# Mutating a minibinder against 7,8-dihydroneopterin aldolase

The target was 7,8-dihydroneopterin aldolase from Actinomycetes, an enzyme of folate biosynthesis.

Target sequence: MSESSERAAEEGDPIQDSMQDLISNPMQDWVSDPIQDRIHDRISVKGLRARGRHGVLAAERELGQEFIVDVTLFLDTAPAAAGDDLTKTVHYGELAQDLVKVVEGEPVDLIETLAQRLADVCLARELVSSVEISVHKPAAPIPLPFDDVIVTITRSRA

Starting 90-residue minibinder: MSEQEKKELWYKMLDELAAAMILPVRYIEKPGGSVKLIFGISDEEAEEQYEKLKELAEQIDDPRIKKLTKLARKHLKEAFKIKAELEAAQ

This is the structural model for those sequences.
């Protein structure tokens, strides 16, 4: 498998790459699919609520506020499903508890930093290829009418 | 209401009051920060909401909520003082 060709093929002519993969490697089509050469399966935990003290204001650090976390893990779920095997997937209950501990833990100034820390926890699960994190701060100190402040990040295993 | 439900309501009320009244203090402290201040509640409404927060806190046997209620009062008073000073300077 050519490492530079594989990465470049995602940006090249997808139709030509698709035909090449079908001819040369039919037993591995789901891995070698030039149009679908990305992990599509996901596990989401949405609406995790925890109280944190993140922010720059003294009132934020002293009073705390509720944060809401949405997480979507990108991983291949086929191995777990093939054998009904819990060891081949992510235990989302344990993950959720770990994410709540981060929100409740050491405060940071920026919710971008909090989102990065949450992503790091998710990517510590070796099965996770990438993660999308949304951190909601609905009580953000903005002197205007609004519903929510949300920072969304995507991080991939390097 | 269960004890857990009272605590959840209390924290929601705290967050709403803090967001409604802490915001002017934040913007006053920013370098070059001149913004039009829009409050969701009046000073009188903020005082009323604080009194409800305090009354609910008294129904909850939790030292953390008691401490936070005192801290919320402290920050509310500071916000009123800074807001009054800003309005007097305009």
């Amino acid at each position: 498998m050519s490492e530079s060709s594989e990465r470049a093929a995602e940006e090249g002519d997808p139709i030509q790459d698709s035909m090449q993969d079908l001819i040369s490697n039919p037993m591995q089509d789901w891995v070698s699919d030039p149009i679908q050469d990305r992990i599509h399966d996901r596990i989401s935990v949405k609406g995790l609520r925890a109280r944190g003290r993140h922010g720059v204001l003294a009132a934020e650090r002293e009073l705390g506020q509720e944060f809401i976390v949405d997480v979507t893990l990108f991983l291949d779920t086929a191995p777990a499903a093939a054998g009904d095997d819990l060891t081949k997937t992510v235990h989302y209950g344990e993950l959720a508890q770990d994410l709540v501990k981060v929100v409740e833990g050491e405060p940071v100034d920026l919710i971008e930093t909090l989102a990065q820390r949450l992503a790091d926890v998710c990517l510590a699960r070796e099965l996770v290829s990438s993660v999308e994190i949304s951190v909601h701060k609905p009580a953000a100190p903005i002197p205007l009418p609004f519903d929510d402040v949300i920072v969304t990040i995507t991080r991939s295993r390097a | 209401m269960s004890e857990q439900e009272k605590k959840e309501l209390w924290y929601k009320m705290l967050d709403e009051l803090a967001a409604a009244m802490i915001l002017p203090v934040r913007y006053i402290e920013k370098p070059g920060g001149s913004v039009k201040l829009i409050f969701g509640i009046s000073d009188e409404e903020a005082e009323e909401q604080y009194e409800k927060l305090k009354e609910l806190a008294e129904q909850i046997d939790d030292p953390r909520i008691k401490k936070l209620t005192k801290l919320a009062r402290k920050h509310l008073k500071e916000a009123f003082k800074i807001k009054a000073e800003l309005e007097a300077a305009q």

The site on the target included a helical stretch (A58 to L63), strand residues R51, Q65 and E66, and a proline-rich loop around A139 and P141. The binder approached it mainly through helices 1 and 3. All structures and binding outcomes here were computed, not measured. Each mutant was compared with its parent, the best design up to that point.

## D15S/Y27M/A72F

Binder D15, in helix 1, formed a salt bridge with target R51, lay against Q65 and hydrogen-bonded to the E66 backbone. Y27 grazed target P143, and A72 grazed L63.

The mutant underperformed badly in silico and could not be placed reliably on the target. Serine cannot form the salt bridge, a plausible cause, though the other mutations may have contributed.

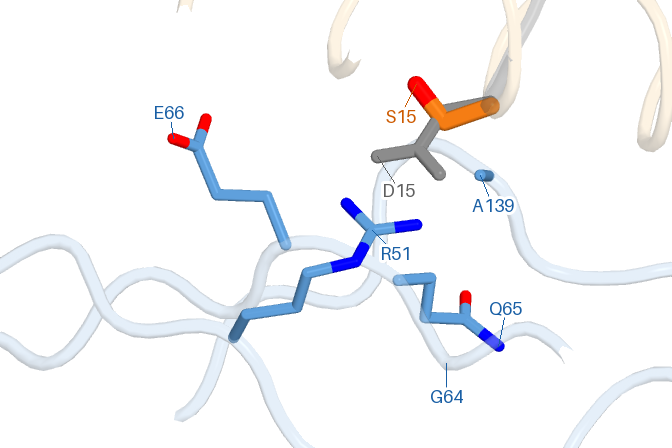
D15→S overlaid on the parent's pose near target R51, Q65 and E66, with the old side chain gray, the new one orange and target residues blue. Throughout, dashed lines are the polar contacts of just the one model drawn; a bond that most other predictions lack is treated as absent in the text.

## R26L/L71F/H75L

In helix 3, binder H75 rested against target A58, A59 and L63 and hydrogen-bonded to E62, which L71 also contacted. R26, in helix 1, brushed P141.

This combination came out far behind in the prediction, with no dependable binding mode. Leucine at 75 cannot supply histidine's hydrogen bond, and the added greasy bulk at 71 may have suited the charged E62 poorly.

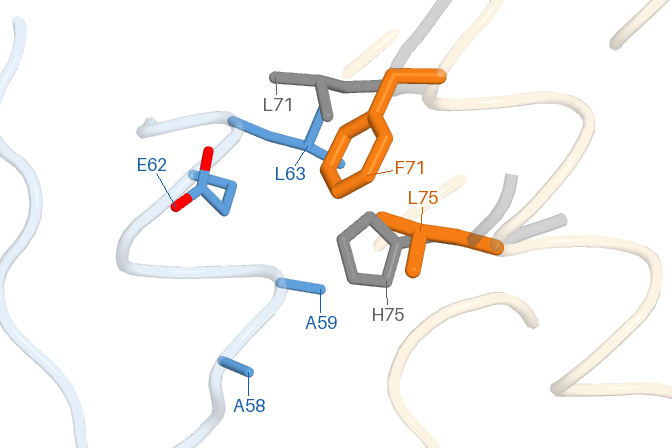
H75→L and L71→F beside target A58, A59, E62 and L63.

## R26Q/K36E/H75F

Binder R26 again started from its light touch on target P141, and H75 from its seat beside E62. K36, in a loop, had no lasting contact.

Predicted binding was much weaker, and the pose was uncertain. Phenylalanine keeps a ring at 75 but lacks histidine's nitrogens. Together with the leucine mutant, this suggested that hydrogen bonding mattered there, although neither tested the position alone.

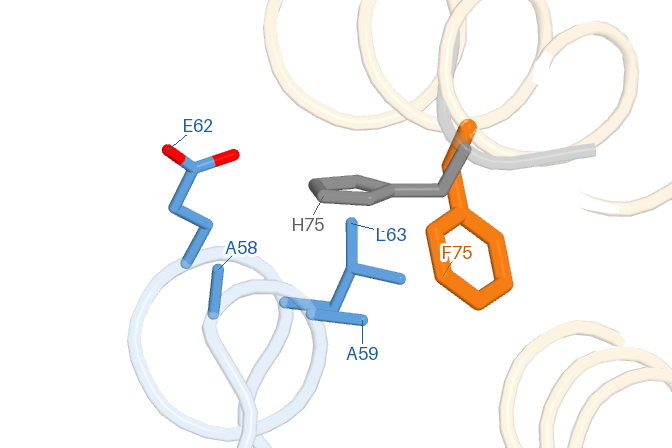
H75→F overlaid on the parent's pose by target A58, A59, E62 and L63.

## Y11E/I38D

Binder Y11, in helix 1, leaned on target R51, while loop residue I38 lay against P145.

These mutations were expected to hurt severely, and no convincing complex emerged. Glutamate might in principle pair with R51, but tyrosine's broad ring may have supported that arginine better. Aspartate was also a poor chemical match for proline.

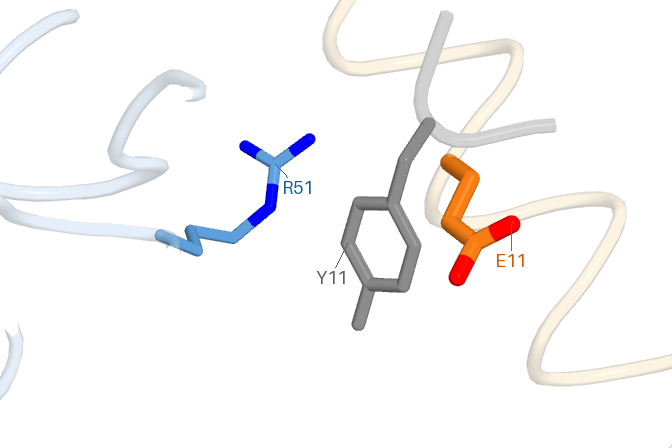
Y11→E next to target R51.

## L14A/A18V

Both positions were in binder helix 1. L14 lightly touched target R51 and L63, whereas A18 made no persistent contact.

The mutant came out behind in the prediction. V18 just reached target A59 and L63, but A14 lost contact, and binder H75 no longer rested on L63. Moving bulk along the helix probably loosened the fit around that leucine.

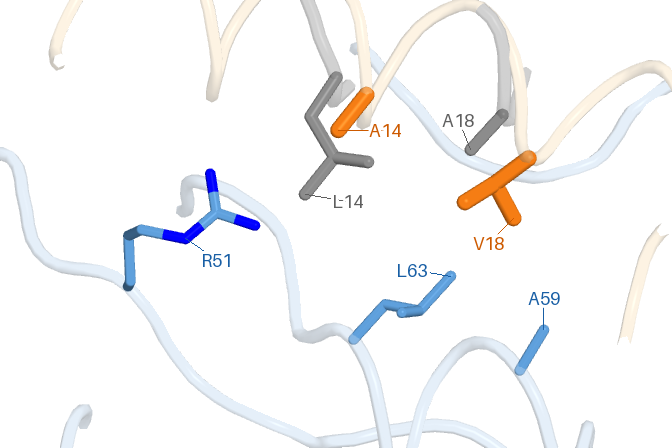
A18→V and L14→A near target R51, A59 and L63.

## D15G/I38T

Binder D15 engaged target R51, Q65 and E66, and I38 contacted P145.

In silico, the pair underperformed by a wide margin and left the pose unresolved. Glycine removes the carboxylate and tends to destabilize helices, while threonine offers proline less nonpolar surface than isoleucine. Either change could have been responsible.

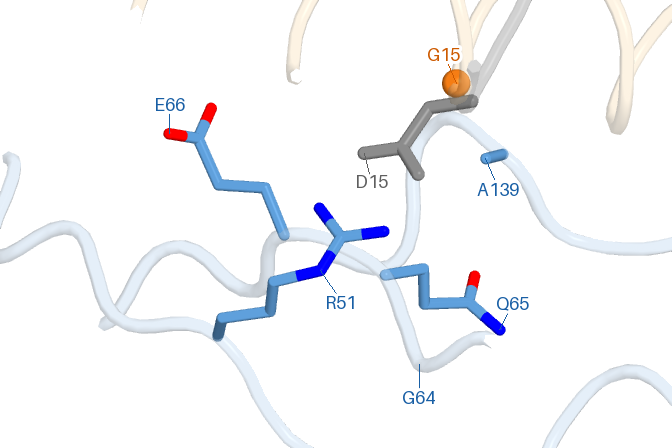
D15→G overlaid on the parent's pose near target R51, Q65 and E66.

## A19R/L68Y

Binder A19, in helix 1, sat against target A139, and L68, in helix 3, against L63.

The mutant was predicted to bind more weakly. R19 kept A139 and reached target F146, while Y68 traded its contact with L63 for a hydrogen bond to target R53. The new interactions apparently did not repay the loss of leucine-to-leucine packing.

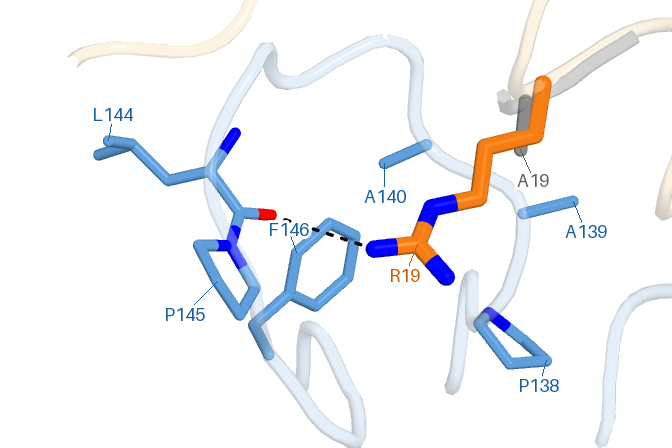
A19→R beside the target loop, including A139, P145 and F146.

## E29L/A72F

Binder E29, in helix 1, had no regular partner on the target. A72, in helix 3, skimmed L63.

The prediction put this mutant far behind, without a trustworthy pose. As in the earlier mutant carrying F72, a large ring may have crowded a space sized for alanine, though L29 could also have hurt.

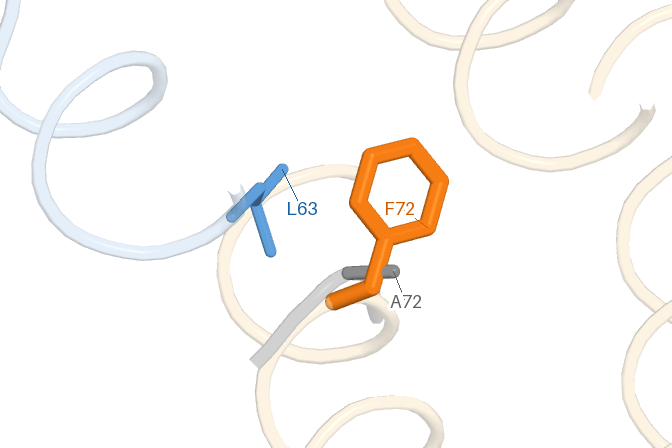
A72→F overlaid on the parent's pose next to target L63.

## R26Q/K30H/Q49E

Binder R26 made only glancing contact with target P141. Neither K30, in a loop, nor Q49, in helix 2, engaged the target consistently.

The mutant outperformed its parent in silico and became the new parent. Q26 lay against target A59 and hydrogen-bonded to its backbone, while H30 and E49 made no lasting contacts. Elsewhere, binder L23 gained target E60, and L71 loosened from E62.

Glutamine's shorter, neutral side chain plausibly suited the exposed backbone, though it was not tested alone. Its earlier poor showing therefore probably reflected the accompanying H75→F or K36→E.

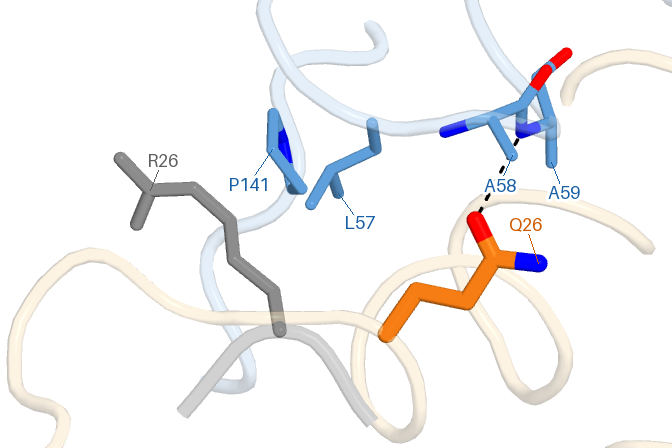
R26→Q among target L57, A58, A59 and P141.

## F39K/R64E

Binder F39, in a loop, and R64, in helix 3, both lacked stable contacts with the target.

This pair was predicted to bind more tightly and was carried forward into the parent. K39 only grazed target P143, and E64 stayed clear, so the new side chains' contacts did little to explain the gain.

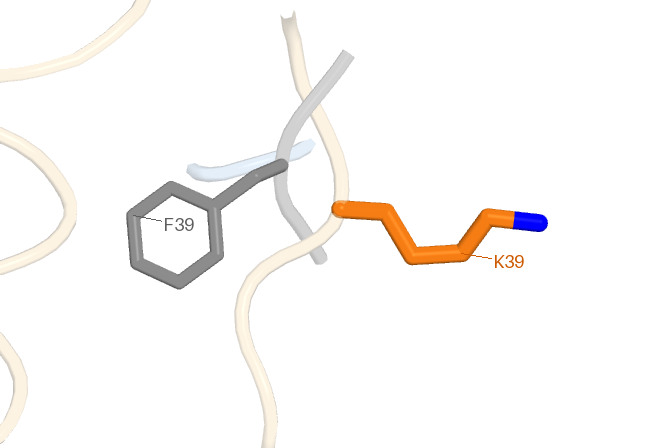
F39→K, with no target residue close enough to be drawn.

## D15E/I22R/L71M

Binder D15 still held target R51, Q65 and E66. I22, in helix 1, brushed A59 and L63, and L71 now only skimmed E62 and L63.

The mutant fell far behind in the prediction and had no well-defined pose. Glutamate preserves the charge at 15, but its extra length may have spoiled the geometry. Arginine at 22, beside nonpolar target residues, was an equally plausible cause.

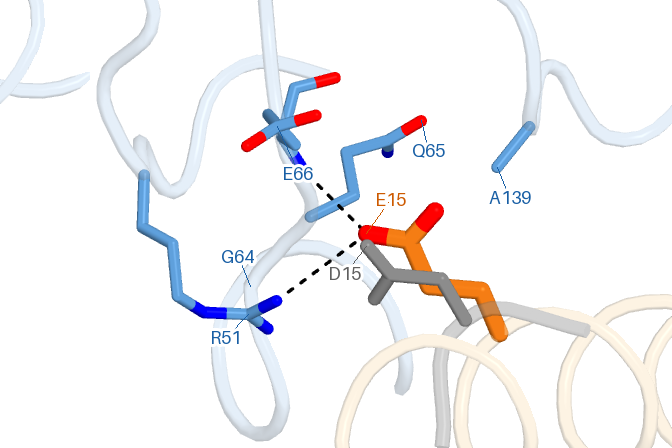
D15→E near target R51, Q65 and E66.

## P31F/E58K

Neither binder P31, in a loop, nor binder E58, in helix 2, touched the target consistently.

Predicted binding weakened sharply, and no reliable placement was found. Lost contacts could not explain this. Proline may have shaped the loop after helix 1, or the charge reversal may have unsettled the binder's fold.

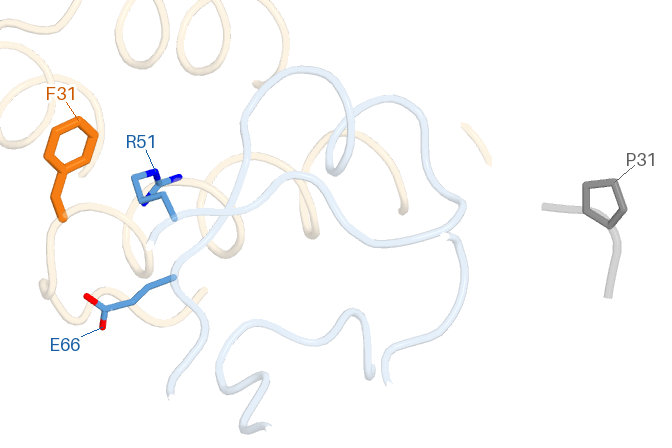
P31→F overlaid on the parent's pose, with target R51 and E66.

## D15S/A72R

Binder D15 was paired with target R51, and A72 sat just within reach of L63.

The mutant underperformed heavily in silico, with its position on the target in doubt. Serine again removed the salt bridge, while arginine, like phenylalanine, may have been too large for position 72. Their effects could not be separated.

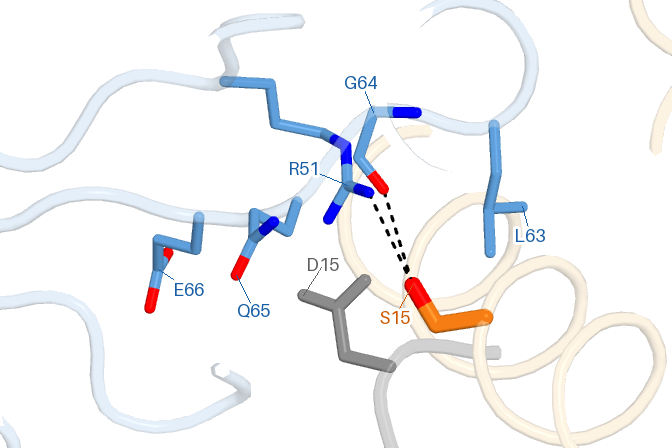
D15→S near target R51, L63, Q65 and E66.

## P31F/E58K/A89S

Like binder P31 and E58, A89, at the end of helix 3, had no sustained contact with the target.

The trio was expected to hurt greatly and yielded no credible pose. P31→F/E58K had already done likewise, so the result showed only that serine did not rescue that pair.

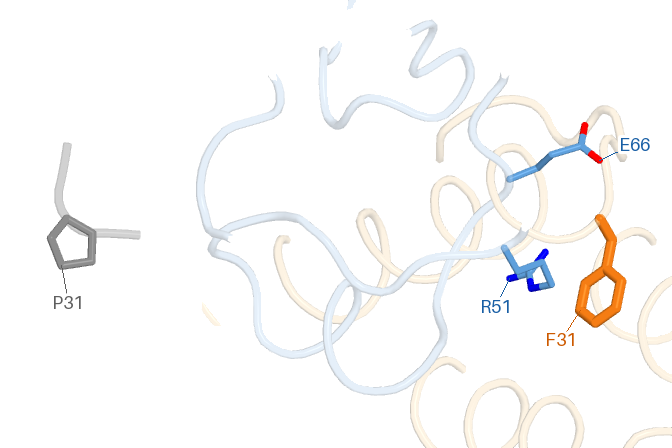
P31→F overlaid on the parent's pose, shown with target R51 and E66.

## M21F/P31F/E58K

Binder M21 lay in helix 1 and, like P31 and E58, had no steady partner on the target.

This mutant was predicted to bind far more weakly, again without a settled pose. The shared P31→F/E58K pair was the likely cause, leaving the effect of F21 unknown.

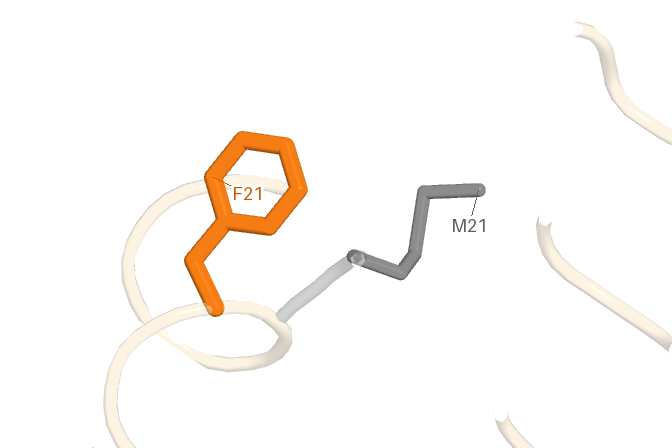
M21→F overlaid on the parent's pose, with no target residue near enough to be drawn.

## The final design

The best design carried R26→Q/K30→H/F39→K/Q49→E/R64→E. It came out far ahead of the start in the prediction, with a confidently modelled interface.

Final sequence: MSEQEKKELWYKMLDELAAAMILPVQYIEHPGGSVKLIKGISDEEAEEEYEKLKELAEQIDDPEIKKLTKLARKHLKEAFKIKAELEAAQ

In this complex, binder L23 touched target L57, A59, E60 and P141, and Q26 also reached L57. H30 now rested on target V56 and L57, P24 on P143, and Y27 on P141.

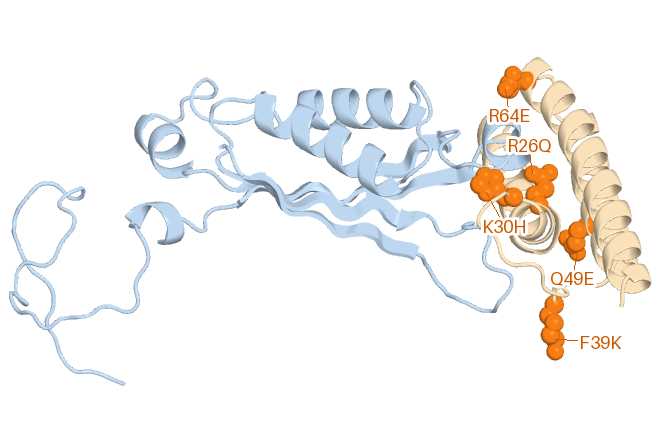
The final complex, with the target pale blue, the binder pale orange and side chains that differ from the start as orange spheres.

## What this target wants from a binder

The predictions favored two polar anchors. One was a short acid at binder 15, pairing with target R51 and the E66 backbone, with aromatic Y11 alongside. The other was binder H75, hydrogen-bonding to target E62, with K74 adding a salt bridge. A neutral amide at binder 26 appeared to suit the target's A59 backbone.

Around these anchors, the models favored close, largely nonpolar packing: binder L68 on target L63, A19 on A139, and L23, P24, Y27 and H30 across L57 and the proline-rich loop.

They disfavored mutants that replaced D15 or H75, enlarged A72, made Y11 and I38 acidic, or disturbed packing on target L63. They also disfavored P31→F/E58K, although neither position had a steady contact. Because every mutant combined mutations, these preferences for individual positions remain inferences.